The target is a protein of the C_GCAxxG_C_C family, named for a conserved cysteine-containing motif.

Target sequence: MSEVEKAVSCFNEGFMCSQAVLSAYAEQFGLDHEAALRVSAAFGGGMGRMGETCGAVTGAFMVIGLKYGRTAVQDTQSHEKTTRLVKEFVDRFKSINGSILCRELLGCDLSTPDGLKTFVDKKLRDSLCAKFVRDAAEIVEQLLK

Starting binder, a 69-residue miniprotein with four helices: QQYFEEYLYSYDYLQYLYKKYKNDDAKGEPKRLRRLIEIYEEAERLYKEAKGDKKKQREAVDLFIDFLI

Co-folded model of the target and the binder:
């Protein structure tokens, strides 16, 4: 099973979009699976259900950081590469989906009662968020080459 | 808006969502269906244990809604 398929399967099992994307790549880059789920958990629902940045996007940022992120302040090459890949990810994700904000991607705001009701009534998790998880994982897969 | 919020955290809405998602399309994964049932049963148990405490009832319904997000 590809990492993209692992991410979608994890999301369909019930984990948050950020957990799905990060955990699909975590062990490959030395991060324990449980730790990956824990560190990414807060980013779901556009950061704690605030409708901000989509969890599939922040999960992708964490994957990029896990592989390329600097661990010494003077490592300017790793820092520059990480920043460049994040920007490239955002450009590609926006090209496909039009935004990186949860509330814009969904057309409703999960932080409000009306937005939350719309989301669950229309099952937007299955019809939209699963696609965002797949798109994010596919873009990350390309960028990790 | 307050009526939406009260209905959103009502027992009737919890049951409505459960029935809607339990009868979901063929894309329902067996693991997800099993988790849906388990989370619903826990949410229903917590809702009943709340004994009319609206804060605890909201927490119970939120447990289920969080799974749907």
């Amino acid at each position: 099973m590809s990492e993209v398929e692992k991410a979608v399967s994890c999301f369909n099992e019930g984990f948050m979009c950020s957990q799905a994307v990060l955990s699909a790549y975590a062990e490959q880059f030395g991060l324990d699976h449980e730790a990956a789920l824990r560190v990414s958990a807060a980013f779901g629902g556009g950061m704690g259900r605030m409708g901000e940045t989509c969890g599939a996007v922040t999960g992708a940022f964490m994957v990029i950081g896990l592989k390329y992120g600097r661990t010494a302040v003077q490592d300017t090459q790793s820092h520059e590469k990480t920043t460049r890949l994040v920007k490239e990810f955002v450009d590609r994700f926006k090209s496909i989906n039009g935004s990186i904000l949860c509330r814009e991607l969904l057309g409703c705001d999960l932080s409000t009662p009306d937005g939350l009701k719309t989301f669950v009534d229309k099952k937007l998790r299955d019809s939209l968020c699963a696609k965002f998880v797949r798109d994010a994982a596919e873009i990350v897969e390309q960028l990790l080459k | 808006q307050q009526y939406f919020e009260e209905y959103l955290y009502s027992y009737d809405y919890l049951q409505y969502l459960y029935k809607k998602y339990k009868n979901d399309d063929a894309k329902g994964e067996p693991k997800r269906l099993r988790r849906l049932i388990e989370i619903y049963e826990e949410a229903e148990r917590l809702y009943k244990e709340a004994k009319g405490d609206k804060k605890k009832q909201r927490e119970a319904v939120d447990l289920f809604i969080d799974f749907l997000i």

The site centers on a mostly helical stretch of the target from P113 to R125. Here P113, L116, F119 and V120 offer hydrophobic surface, bordered by the charges of D114, K117, D121, K123 and R125. Target E13 and R49 join from earlier in the chain. Binder helix 1 lies by P113 and K117, helix 2 runs past V120 and K123, helix 3 faces E13, and helix 4 and the C-terminus sit near R49 and L116.

All structures here are modeled, and every binding outcome is computed from them rather than measured. Each mutant is built on, and compared with, the best design so far, the incumbent.

The first mutant is E5V, in binder helix 1, where the glutamate rests against target P113. It is predicted to be neutral, so the starting design stays. Valine also reaches P113, while binder I69 loses touch with target L116. The proline contact apparently has no need of a carboxylate.

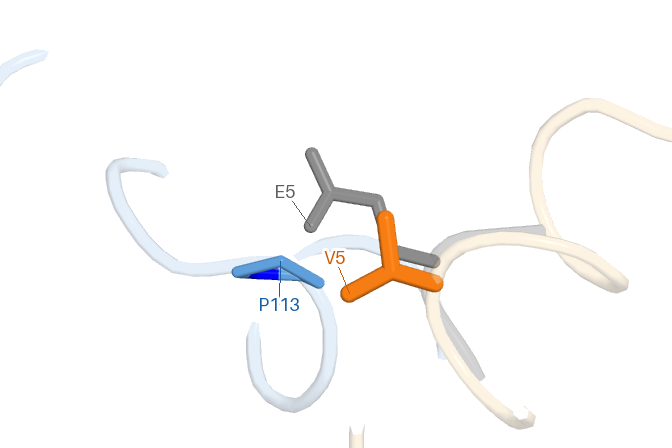
E5V beside target P113, with the old side chain in gray, the new one in orange and the target in blue. In every panel, a dashed line is a polar contact in that particular model; the discussion ignores those that don't recur across predictions.

L68F enlarges a helix 4 leucine that leans on target V120. Predicted affinity is lower, and leucine is retained. The mutant cannot be placed reliably on the target, so there are no new contacts to interpret. A rigid ring may be hard to fit in the leucine's space.

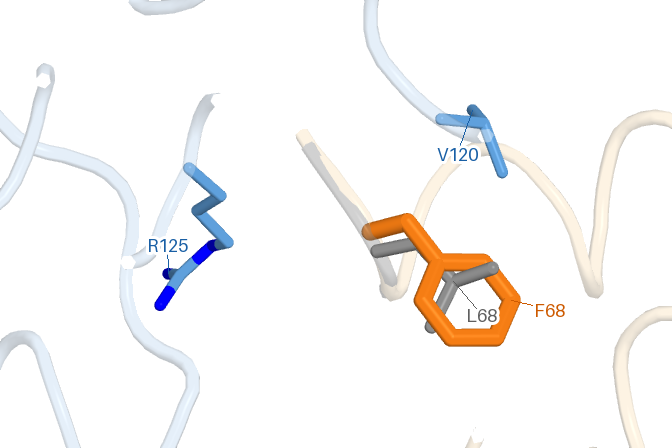
L68F with target V120 and R125.

In helix 3, R35Y replaces an arginine that only grazes target E13. The result is a predicted gain, and this mutant becomes the incumbent. The tyrosine lies against E13, and binder R32 now contacts target R125. Arginine might seem the natural partner for a glutamate, but it was hardly engaged, and the ring probably gives E13 a steadier surface to rest on.

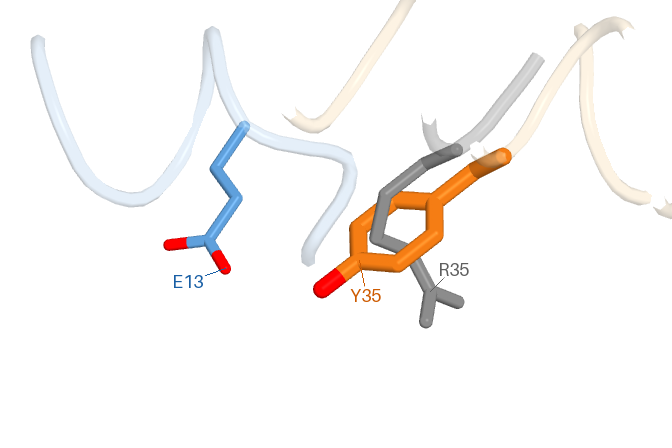
R35Y with target E13.

I69Q changes the binder's last residue, whose side chain sits among target R49, L116 and F119 while its backbone hydrogen-bonds to R125. The predicted loss is large, and the mutation is dropped. No dependable binding geometry emerges. Most likely a polar amide is a poor substitute for hydrocarbon beside the target's leucine and phenylalanine.

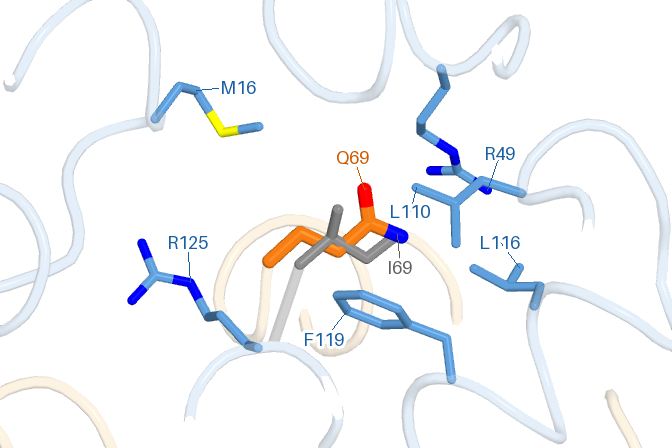
I69Q laid onto the earlier design's pose, among target M16, R49, L110, L116, F119 and R125.

Binder I65, in helix 4, touches target L116, and I65W puts a much larger side chain there. This mutant is predicted to bind worse, leaving the incumbent in place. Tryptophan spans target L116, K117 and V120, and other contacts appear, including binder Y9 with target P113. However, binder Y7 and Y13 leave K117, and Y13 loses its hydrogen bond to target D121. The indole seems to win its surface by displacing useful neighbors.

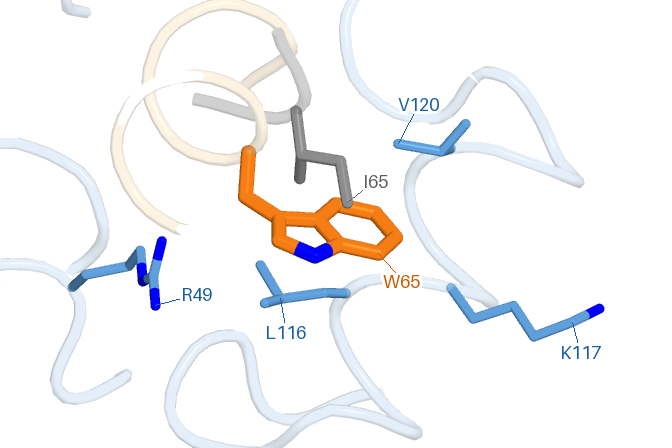
I65W with target R49, L116, K117 and V120.

F4Y+Y21I alters two helices. Binder F4 lies against target D114 and K117, while Y21 contacts V120 and K123 and hydrogen-bonds to the V120 backbone. Predicted affinity is far lower, and neither mutation is kept. Y4 retains only D114 and I21 only its packing with V120. Nearby contacts rearrange, with binder Y16 replacing Y13 as a hydrogen-bond partner of target D121. Isoleucine cannot make the tyrosine's hydrogen bond, a plausible cost, but the effects of the two mutations cannot be separated.

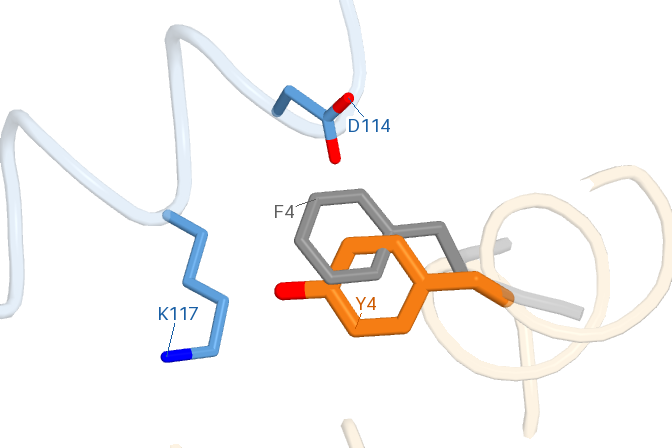
F4Y with target D114 and K117.

L8V shortens a helix 1 side chain that, in the incumbent, touches target P113 and K117. The mutation is predicted to be beneficial and is carried forward with R35Y. Valine keeps both partners. Binder Y9 now reaches P113 and Y13 reaches V120, although the backbone of binder K20 loses its hydrogen bond to target K123. A smaller residue may let its neighbors settle closer to the target helix.

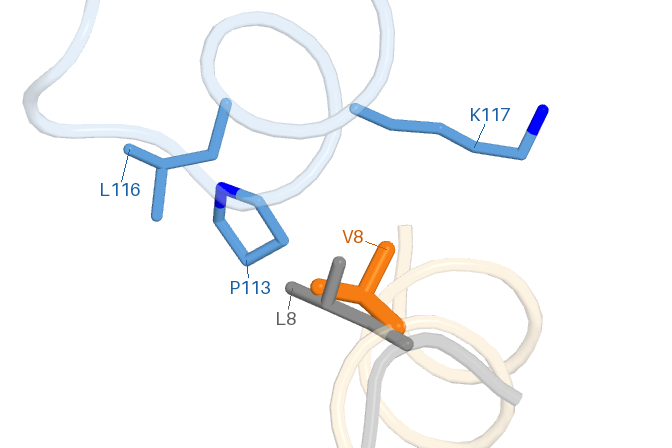
L8V with target P113, L116 and K117.

Next is K20L, in helix 2, where the lysine contacts target D121 and K123 and hydrogen-bonds to the D121 backbone. Predicted affinity is essentially unchanged, so the incumbent stands. Leucine gives up D121 but lies against K123 and restores the backbone hydrogen bond to it, while binder Y9 slips off P113. These exchanges may roughly cancel.

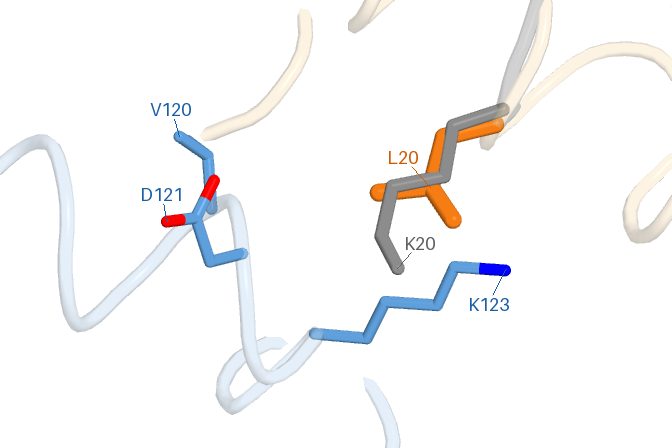
K20L with target V120, D121 and K123.

I69D puts an acid in place of the terminal isoleucine that nestles against target R49, L116 and F119. It is predicted to be strongly deleterious and is discarded. The model gives no trustworthy placement for this mutant. Although target R49 and R125 are close, any attraction to them seems unable to repay the lost hydrophobic packing and the cost of stripping water from a carboxylate.

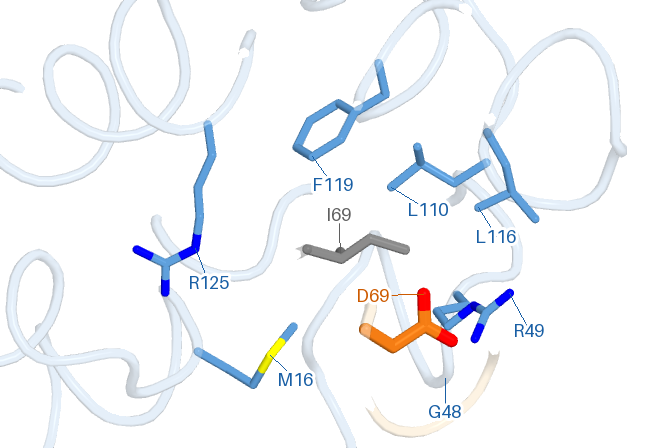
I69D laid onto the earlier design's pose, with target residues including R49, L116, F119 and R125.

L17A+K20L combines two changes in helix 2, where L17 touches target V120 and K20 engages D121 and K123. The pair is predicted to bind better, and both mutations enter the incumbent. A17 scarcely reaches V120, while L20 contacts D121 and K123 and makes the backbone hydrogen bond to K123. At target P113, binder F4 gains contact and Y9 loses it. Since K20L alone was neutral, the gain appears to need L17A, either by itself or in concert with L20. Removing bulk may help the helix seat itself.

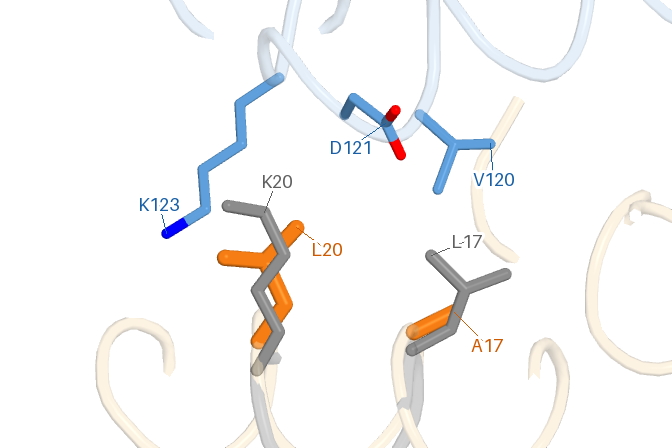
L17A+K20L with target V120, D121 and K123.

K27P falls late in helix 2, at a lysine with no persistent target contact. There is no appreciable predicted change, and it is not adopted. Proline makes no lasting contact either. Binder R32 trades packing with target R125 for a salt bridge to D126, and F4 leaves P113. Proline often disrupts helices, but may be tolerated this near the end of one.

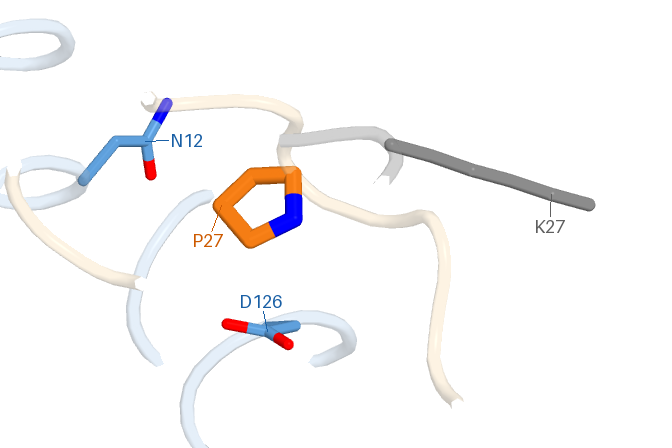
K27P with target N12 and D126, the old binder laid onto the new pose.

E5D shortens the helix 1 glutamate that touches target P113. This is predicted to be neutral, and the incumbent remains. Aspartate has no steady partner, binder F4 loses P113 and D114, and I65 picks up V120. Together with E5V, this suggests that position 5 contributes little.

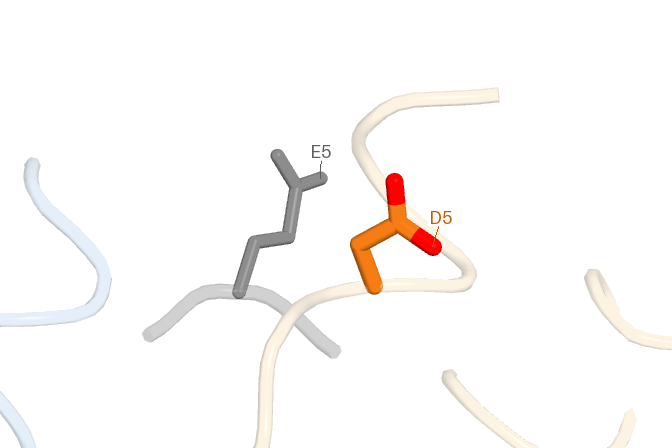
E5D, the old binder laid onto the new pose, with no target residue close enough to draw.

Y13K+Y21W replaces two helix 2 tyrosines. Y13 lies on target K117 and V120 and hydrogen-bonds to D121, while Y21 contacts V120 and K123 and bonds to the V120 backbone. A large predicted loss follows, so both tyrosines stay. K13 forms a salt bridge with D121 but lacks the ring's packing. W21 preserves the backbone hydrogen bond while its packing shifts to K123 and R125. Elsewhere, binder K31 loses its salt bridge to target E13, and I65 leaves L116. Poorer coverage of V120 could explain the result, though neither mutation can be blamed individually.

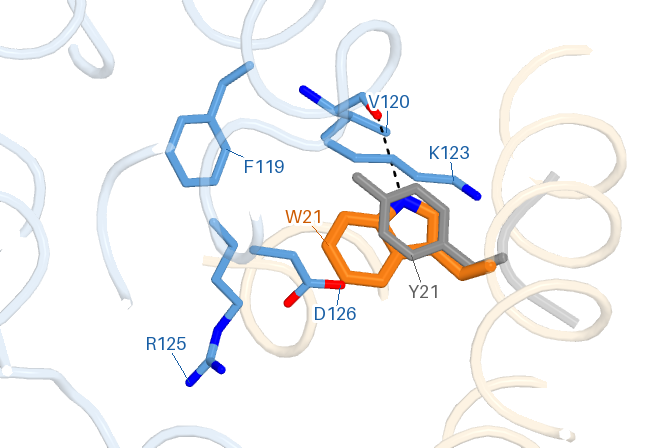
Y21W with target F119, V120, K123, R125 and D126.

D24S removes a helix 2 carboxylate that rests against target K123 and forms a salt bridge with it. Predicted affinity holds about level, and aspartate is kept. Serine hydrogen-bonds to the same lysine. Exposed salt bridges often contribute little net energy, which may be why a neutral polar partner suffices.

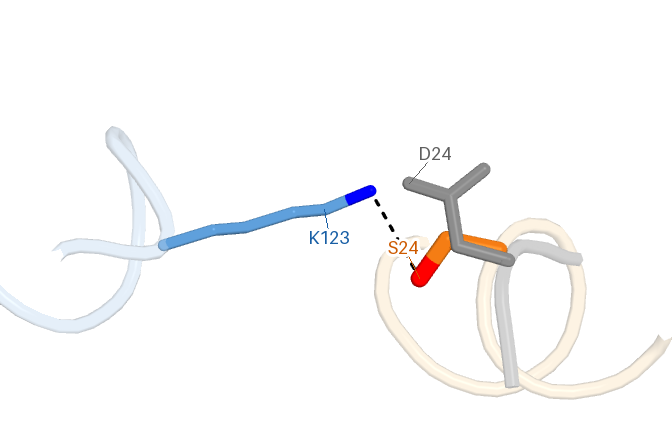
D24S with target K123.

V8M+I69Y changes positions near opposite ends of the binder. V8 touches target P113 and K117, and I69 touches R49, L116 and F119. The mutant is predicted to bind much worse and is set aside. M8 contacts L116 and K117. Y69 keeps R49, F119 and the backbone bond to R125, and reaches M16, G45 and L110, but gives up L116. Binder F4 and Y13 lose P113 and V120, respectively. Either larger side chain could be pushing the binder out of register, despite the tyrosine's wider reach.

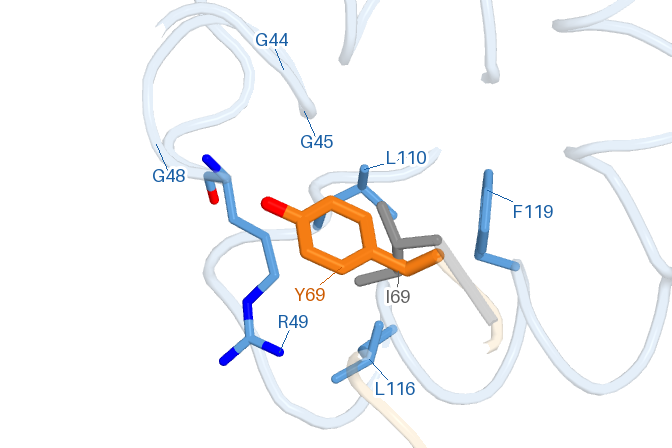
I69Y with target residues including G45, R49, L110, L116 and F119.

Y9F takes the hydroxyl off a helix 1 tyrosine in only glancing contact with target R49 and L116. The prediction is neither gain nor loss, and the incumbent is unchanged. Phenylalanine settles against P113 and L116, and the contacts do not explain why this added packing brings no benefit.

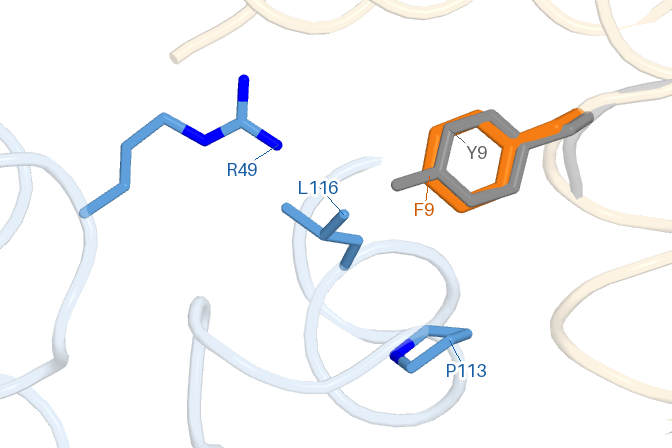
Y9F with target R49, P113 and L116.

The best design overall carries L8V+L17A+K20L+R35Y. It is predicted to bind far better than the start, and its interface is modeled with confidence.

Final sequence: QQYFEEYVYSYDYLQYAYKLYKNDDAKGEPKRLRYLIEIYEEAERLYKEAKGDKKKQREAVDLFIDFLI

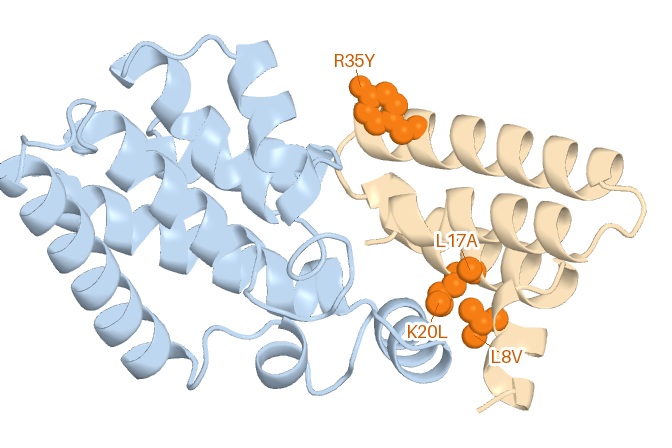
The final complex, with the target in pale blue, the binder in pale orange and the side chains that differ from the start as orange spheres.

The predictions favor a binder that covers the target's hydrophobic strip, from P113 to V120, without crowding it. The clearest preference is for isoleucine at binder position 69, against target R49, L116 and F119. Beside it, the aliphatic I65 and L68 suit target L116 and V120 better than the aromatics tried. Tyrosines at binder positions 13 and 21 combine packing with hydrogen bonds to target D121 and the V120 backbone, though the evidence for each comes only from double mutants. Binder D62 and D66 pair with target R49 but were never varied.

Smaller side chains are favored at binder position 8, as valine, and at 17, as alanine alongside L20. Tyrosine is preferred to arginine at 35, although its contact with target E13 is not a steady feature of the final model. Binder positions 5, 9, 24 and 27 tolerate the substitutions tried. The predictions argue against polar or acidic residues at 69, bulky rings at 65 and 68, and choosing a side chain simply because it reaches more of the target.